# Reading the interface between a minibinder and a HIT domain

The starting design is a minibinder of 88 residues that lays its third and fourth helices against loops of the target, a bacterial HIT domain-containing protein.

Target: MHNHASENYQCPICLAVEGVENGETMIKQTDIFFKDEQVMAFISSKFDKNGGHPLIVPIKHYENLYDLPTEIGARIFDLARQVALAVKETTHCDGITAMQNNEPAGDQHAFHYHFHIYPRYSGDELHSSILDTRVSSPEERVVLANSLRSYLEIRDK

Starting design: SSEFRKFFSSAEEFYDYVMSKDEDFLVELMEKDFARMREFFSHALQELDNKIERKGDLELYKKFVQLKELYHRIEDRAEERYGRGFRR

Backbone model:
């Protein structure tokens, strides 16, 4: 058994996809910097020592890697290349960690497939103490979201 | 940790405990037992973070922010009062 969400799971990512902002999701519409009919990209609420990072998700609810249709995975990967370049240009990071977690033992805690793009700096630690992380304000996230959106729009045109 | 569970059944219980205490008492605990204080706050914060990520919850988010702010405030006050040596 590899799916862990209950039948009545109120997915915070699905709520954001639907445009909902309420007490069941921390995601604000201003966090979203890309959205089409298949995928959405937004700034994670959780900032670490390196700042914020984007998440890329399918529009439809697929819980994990095992459920994800190949065509949707290809779209996520294609957007991930573009987003990673945008992150490098806006943060001047030394590298990128692209990763995705599956099941609670694999550190998945939101039961909707989400692909991370982390800016990395030489000598940093991806798994910083929770004491050194923070939950960002919507105002902080919108600044990063606007930067990434502008970069992606220039490349599209 | 298993030691956290000896005293608290949840992050919320830990939150209620520390918020009920005089900060001078917490500053003294920070100096007396830094490792345990850091471990307990870290445990509670991680549990709250996982819950917030799973189901978005503005009340839990508020507790997370308050608990983190308290930790850093009492750590700073302990450093001002006792110097840096307590961080062993």

Residues belong to the binder unless marked as the target's. Arg38, Ser42, Leu45, Phe64 and Tyr71 gather around target Ile130 and Leu131, whose backbone takes hydrogen bonds from Lys68 and His72. Asp49 forms a salt bridge with target Lys46. Further along, Asn50 and Glu53 meet target His109, while Leu58 and Tyr61 cover target Met26.

All structures and outcomes here are computed predictions, and real binding may differ. Each round is compared with the reference, the best design so far.

## Helix 3 and its partners on helix 4

Problem 1. If tyrosine went in place of Asn50, would the complex be more or less stable?

Solution. Much less stable, by prediction. Asn50, on helix 3, rests against target His109, and with tyrosine the binder cannot be placed reliably. The ring may fit poorly where a small amide sits.

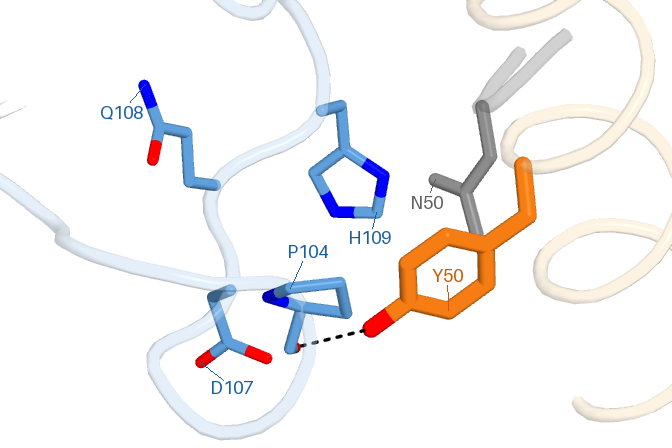
Tyrosine in place of Asn50 near target Gln108 and His109, with the old side chain gray, the new one orange and target residues blue. These views use one predicted model apiece and draw its polar contacts as dashes; the description keeps to bonds found in a majority of the models.

Problem 2. What would you expect serine in place of Asn50 and arginine in place of Tyr71 to do to binding?

Solution. They are expected to weaken it greatly. The original residues touch target His109 and Leu131, respectively, and the variant has no dependable pose. This round alone cannot divide the blame.

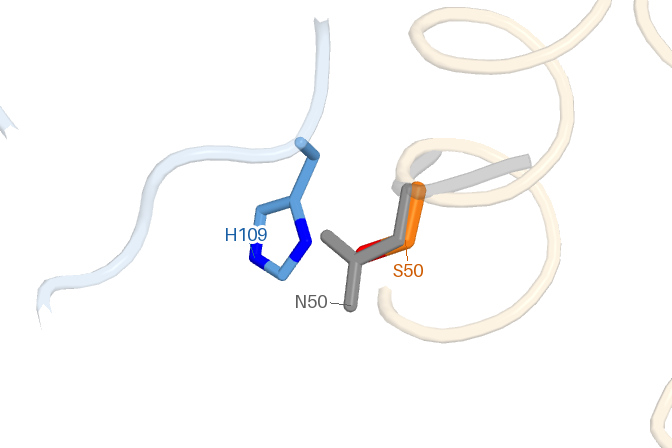
Serine in place of Asn50 beside target His109, overlaid on the reference pose.

Problem 3. Would phenylalanine in place of Leu48, tyrosine in place of Phe64 and leucine in place of Lys68 be a gain or a loss?

Solution. A large predicted loss, with placement uncertain. Leu48 has no steady contact, Phe64 meets target Ile130 and Val135, and Lys68 hydrogen-bonds to target Ile130 and Thr133. A leucine side chain cannot make those bonds, which may contribute.

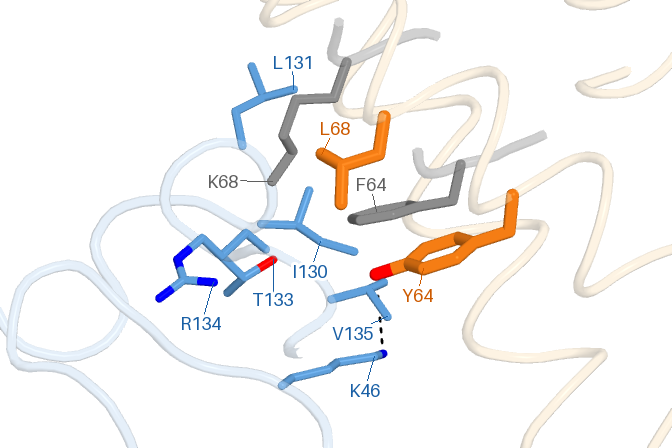
Leucine in place of Lys68 and tyrosine in place of Phe64, near target Ile130, Thr133 and Val135.

Problem 4. With valine in place of Arg38 and isoleucine in place of Asp57, would the complex be more or less stable?

Solution. Far less stable in the model, which finds no trustworthy arrangement. Arg38 leans on target Leu131, and Asp57, in a loop, grazes target Gly23. Both edits trade a charge for a branched hydrophobic group, and either could be responsible.

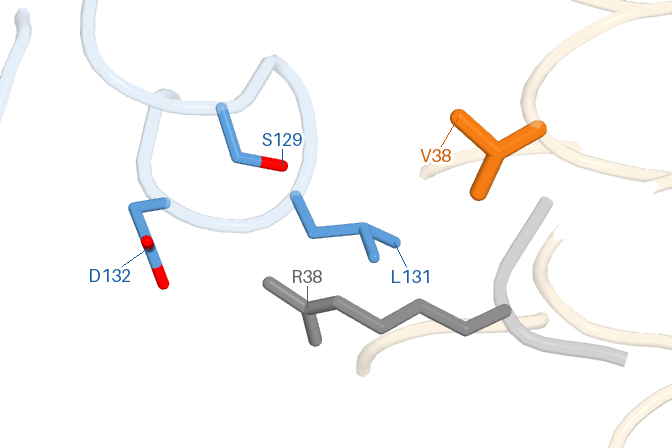
Valine in place of Arg38 near target Leu131 and Asp132, overlaid on the reference pose.

Problem 5. What, if anything, would methionine in place of Gln46 do to binding?

Solution. It is predicted to weaken it sharply, leaving the pose in doubt. Gln46 only brushes target Ile130, so the contacts do not explain so large an effect.

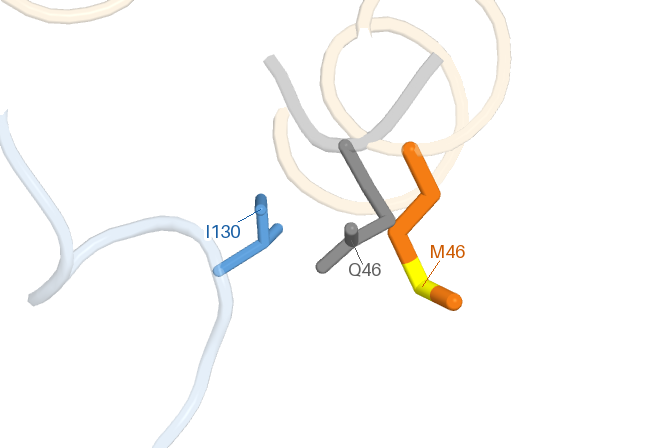
Methionine in place of Gln46 beside target Ile130.

Problem 6. Would serine in place of Leu58, with phenylalanine in place of both Tyr61 and Tyr71, be a gain or a loss?

Solution. A predicted loss, without a reliable pose. On helix 4, Leu58 touches target Gly23 and Met26, Tyr61 target Met26 and Val135, and Tyr71 target Leu131. Either the reduced nonpolar surface or the missing hydroxyls could matter.

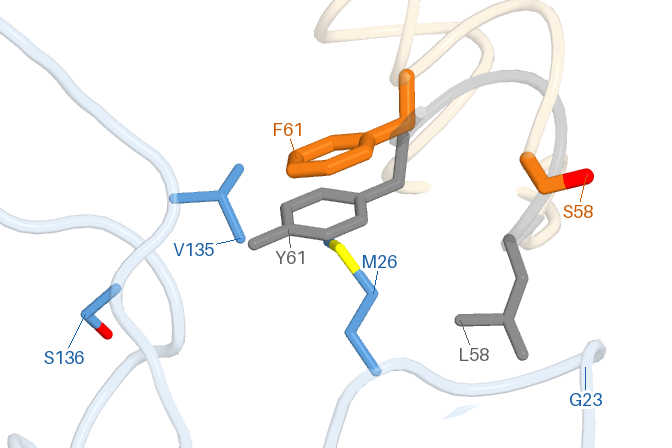
Phenylalanine in place of Tyr61 and serine in place of Leu58, near target Gly23, Met26 and Val135.

## Along the face of helix 3

Problem 7. If methionine went in place of Leu45, would the complex be more or less stable?

Solution. About equally stable, as modelled. Methionine keeps leucine's contacts with target Ile130 and Leu131, plausibly because it is similarly sized and nonpolar. Lys68 loses its hydrogen bond to the backbone of target Ile130, and the edit is not kept.

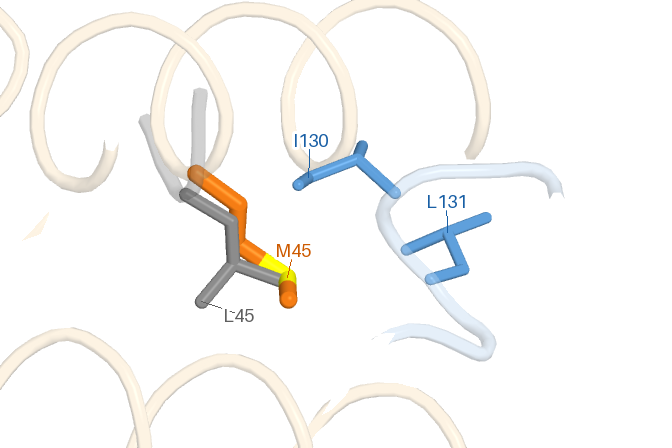
Methionine in place of Leu45 beside target Ile130 and Leu131.

Problem 8. What would you expect from serine in place of Asn50 alone?

Solution. Weaker predicted binding, again with an uncertain pose. Since smaller and larger replacements both lose, target His109 seems to suit asparagine's particular reach and polarity. The steeper fall in round 2 suggests that arginine at binder position 71 adds harm there.

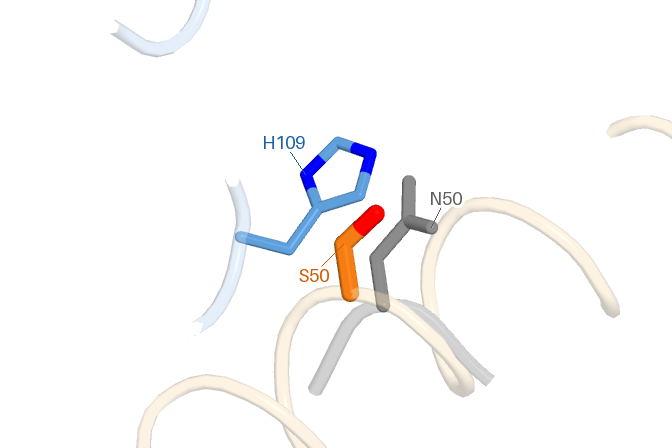
Serine in place of Asn50 beside target His109.

Problem 9. Would leucine in place of Arg54 be a gain or a loss?

Solution. Neither, by prediction, so the reference stands. Arg54 makes a backbone hydrogen bond to target Tyr9 and lies against target Phe111. Leucine instead meets target Pro12 and Ile13 and bonds backbone to backbone with target Met26, perhaps an even exchange.

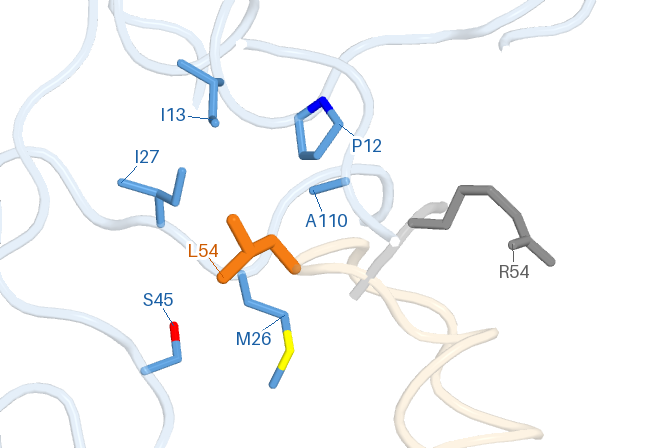
Leucine in place of Arg54 near target Pro12, Ile13 and Met26, with the old binder laid onto the new pose.

Problem 10. With glutamate in place of Ser42, would the complex be more or less stable?

Solution. More stable in the model, and this becomes the reference. Serine touches only target Leu131, whereas glutamate also reaches target Ile130 and hydrogen-bonds to target Ser129. Its longer stem probably covers nonpolar surface while delivering a polar tip. Elsewhere, Arg38 gains a salt bridge with target Asp132, and Glu53 a contact with target Ala110.

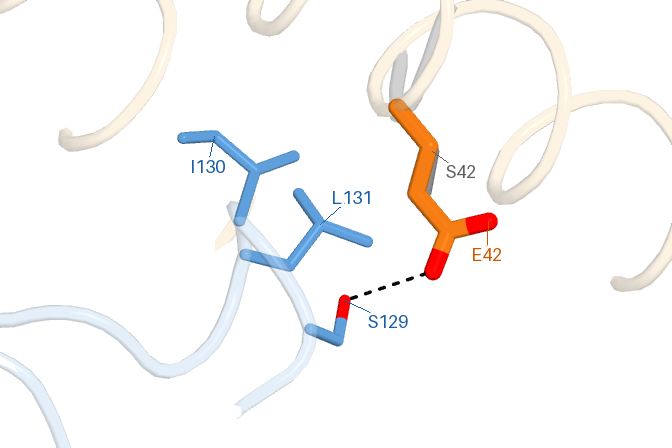
Glutamate in place of Ser42 beside target Ser129, Ile130 and Leu131.

Problem 11. What would glutamine in place of Glu53, tryptophan in place of Arg54 and glycine in place of Tyr71 do to binding?

Solution. They are expected to weaken it severely, and no convincing pose emerges. Glu53 and Arg54 adjoin the target's His109 loop, while Tyr71 covers target Leu131. Glycine removes that cover and tends to loosen helices, but its share is not isolated.

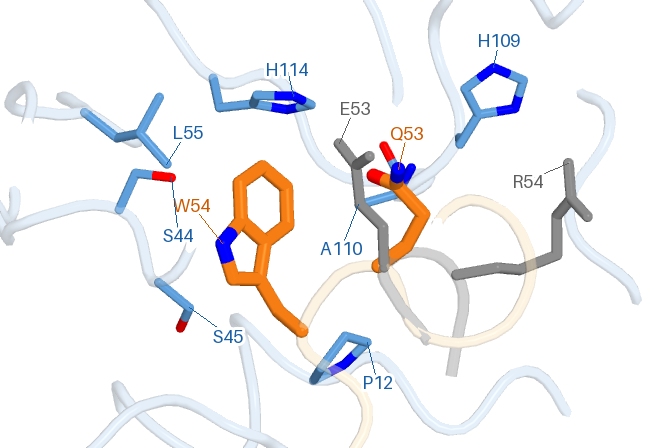
Tryptophan in place of Arg54 and glutamine in place of Glu53 near target Pro12, His109 and Ala110, overlaid on the reference pose.

Problem 12. Would aspartate in place of Glu42, alanine in place of Leu45 and proline in place of Arg54 be a gain or a loss?

Solution. A heavy computed loss, with placement unresolved. Side chains facing target Ile130 and Leu131 are shortened, and proline may distort the end of helix 3. Any of these could contribute.

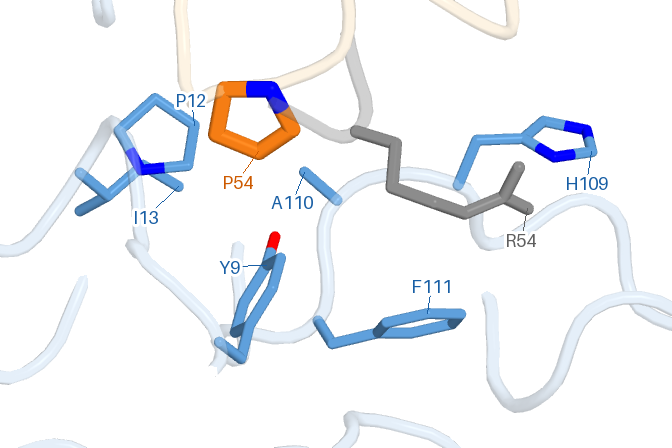
Proline in place of Arg54 near target Tyr9, His109 and Phe111, overlaid on the reference pose.

## Around target Lys46 and the Ile130 loop

Problem 13. With phenylalanine in place of Asp49, threonine in place of Tyr61 and glutamate in place of Gln66, would the complex be more or less stable?

Solution. More stable, by prediction, and all three edits enter the reference. Phe49 gives up the salt bridge but still touches target Lys46 and Ile130, adding target Thr133 and Val135. Thr61 loses tyrosine's contact with target Met26, and binder position 66 has no steady contact either way.

Elsewhere, Gln46 settles against target Ile130 and Lys68 against target Leu131, while Arg38 loses its salt bridge and Glu53 leaves target His109 and Ala110. Broader nonpolar contact may outweigh these losses, though no single edit can be credited.

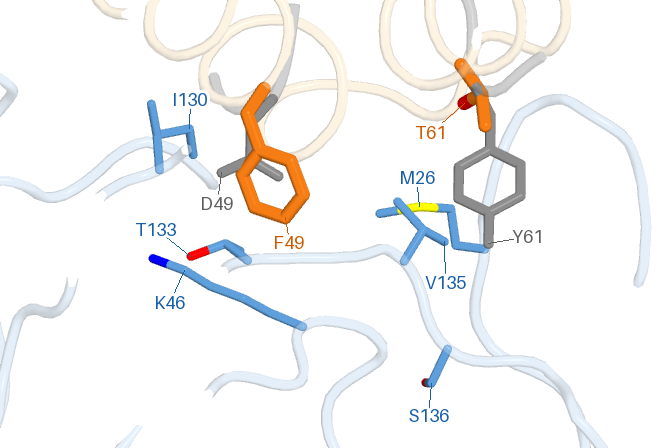
Phenylalanine in place of Asp49 and threonine in place of Tyr61, near target Met26, Lys46, Ile130 and Val135.

Problem 14. What, if anything, would asparagine in place of Glu42 do to binding?

Solution. It is predicted to weaken it greatly. Asparagine keeps the hydrogen bond to target Ser129 and still touches target Ile130 and Leu131, so the contacts offer no explanation. Glutamate's charge or length may matter.

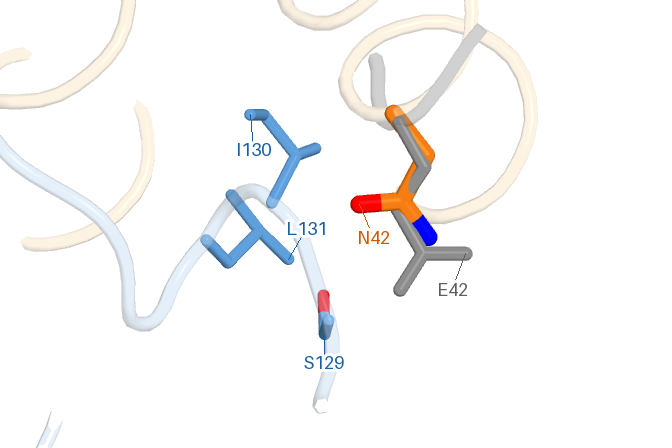
Asparagine in place of Glu42 beside target Ser129, Ile130 and Leu131.

Problem 15. Would asparagine in place of Gln46 and valine in place of Ile52 be a gain or a loss?

Solution. Neither, as computed, and they are not kept. The shorter side chains retain their chemistry and their respective contacts with target Ile130 and Met26. Contact with target Thr133 passes from Phe49 to Lys68.

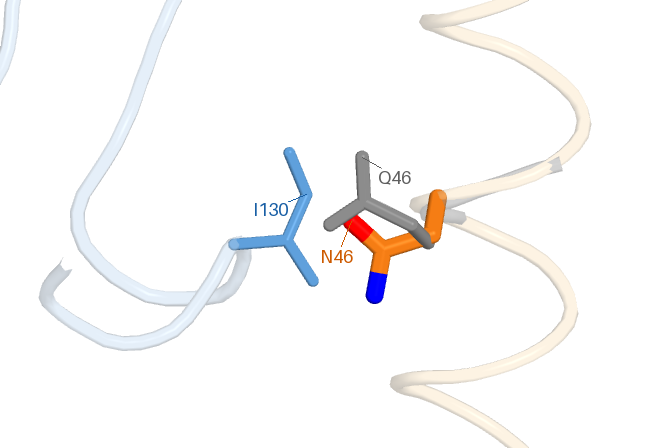
Asparagine in place of Gln46 beside target Ile130.

Problem 16. With aspartate in place of Glu42, methionine in place of Gln46 and alanine in place of Asp57, would the complex be more or less stable?

Solution. Much less stable in the model, with no dependable pose. Glu42 and Gln46 meet target Ile130, and Asp57 bonds backbone to backbone with target Gly23. Round 5 makes methionine a suspect without clearing the others.

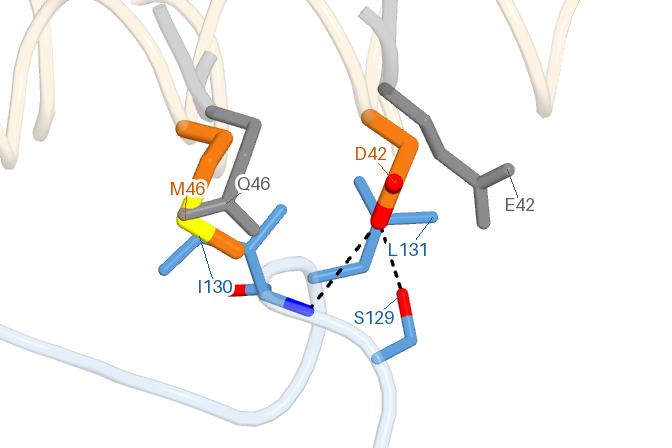
Aspartate in place of Glu42 and methionine in place of Gln46, near target Ser129, Ile130 and Leu131.

Problem 17. What would you expect methionine in place of Leu45 and phenylalanine in place of Gln46 to do to binding?

Solution. Predicted binding weakens sharply. Met45 keeps leucine's contacts, but Phe46 only skims target Ile130. Arg54 and Asp57 lose backbone hydrogen bonds with target His109 and Gly23, respectively, and Leu58 leaves target Gly23. Since Met45 is neutral in round 7, on an earlier reference, phenylalanine is the likelier cause.

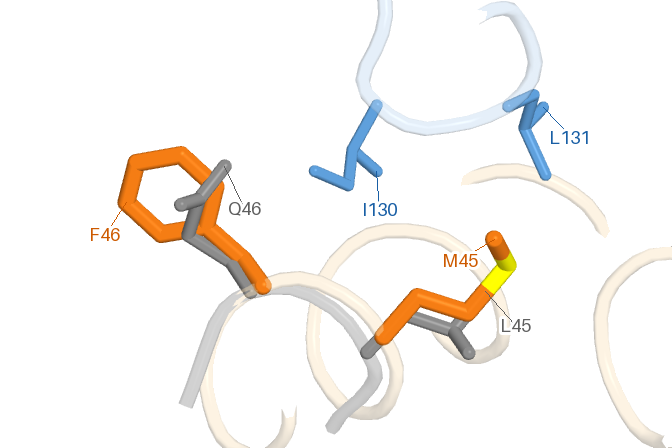
Methionine in place of Leu45 and phenylalanine in place of Gln46, beside target Ile130 and Leu131.

Problem 18. Would methionine in place of Phe49 and glutamine in place of Lys68 be a gain or a loss?

Solution. A predicted gain, and both are kept. Met49 holds target Lys46 and Ile130 while releasing target Thr133 and Val135, and Glu53 gains a salt bridge with target Lys46. Where Lys68 only rests on target Leu131, Gln68 also hydrogen-bonds to the backbone of target Ile130, Leu131 and Thr133. An amide can both donate and accept, which may suit this loop, though the edits are not tested separately.

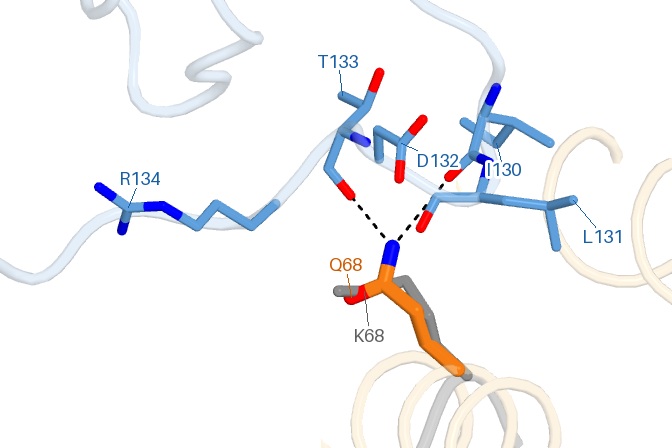
Glutamine in place of Lys68 near target Ile130, Leu131 and Thr133.

## The whole interface

The design from round 18 is the best overall, with predicted binding far better than at the start. It carries Glu42, Met49, Thr61, Glu66 and Gln68.

Final design: SSEFRKFFSSAEEFYDYVMSKDEDFLVELMEKDFARMREFFEHALQELMNKIERKGDLELTKKFVELQELYHRIEDRAEERYGRGFRR

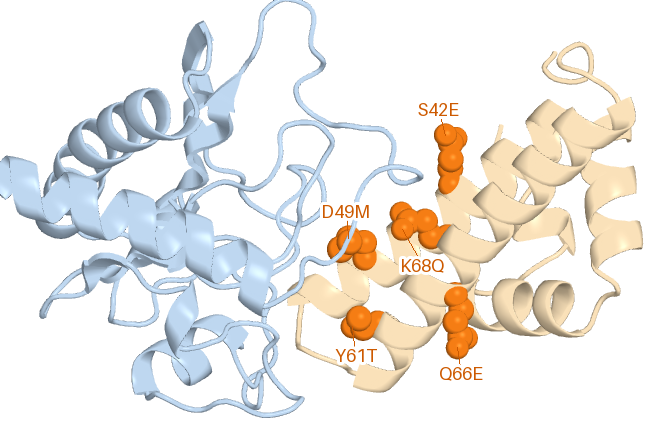
The final complex, with the target pale blue, the binder pale orange and side chains that differ from the start as orange spheres.

The predictions favor surrounding target Ile130 and Leu131 with nonpolar surface: leucine or methionine at binder position 45, methionine or phenylalanine at 49, and the retained rings of Phe64 and Tyr71. They also favor polar partners for the same loop, with Glu42 reaching target Ser129, and Gln68 and His72 bonding to the target backbone. Of the kept edits, only Glu42 is shown to help alone.

Amides are favored at binder position 50, as asparagine against target His109, and at 46, as glutamine or asparagine. The predictions argue against tyrosine or serine at binder position 50, asparagine at 42 and large hydrophobic residues at 46. Less certainly, because the evidence comes from combined edits, they discourage aspartate at 42, proline at 54 and removing the ring at 71.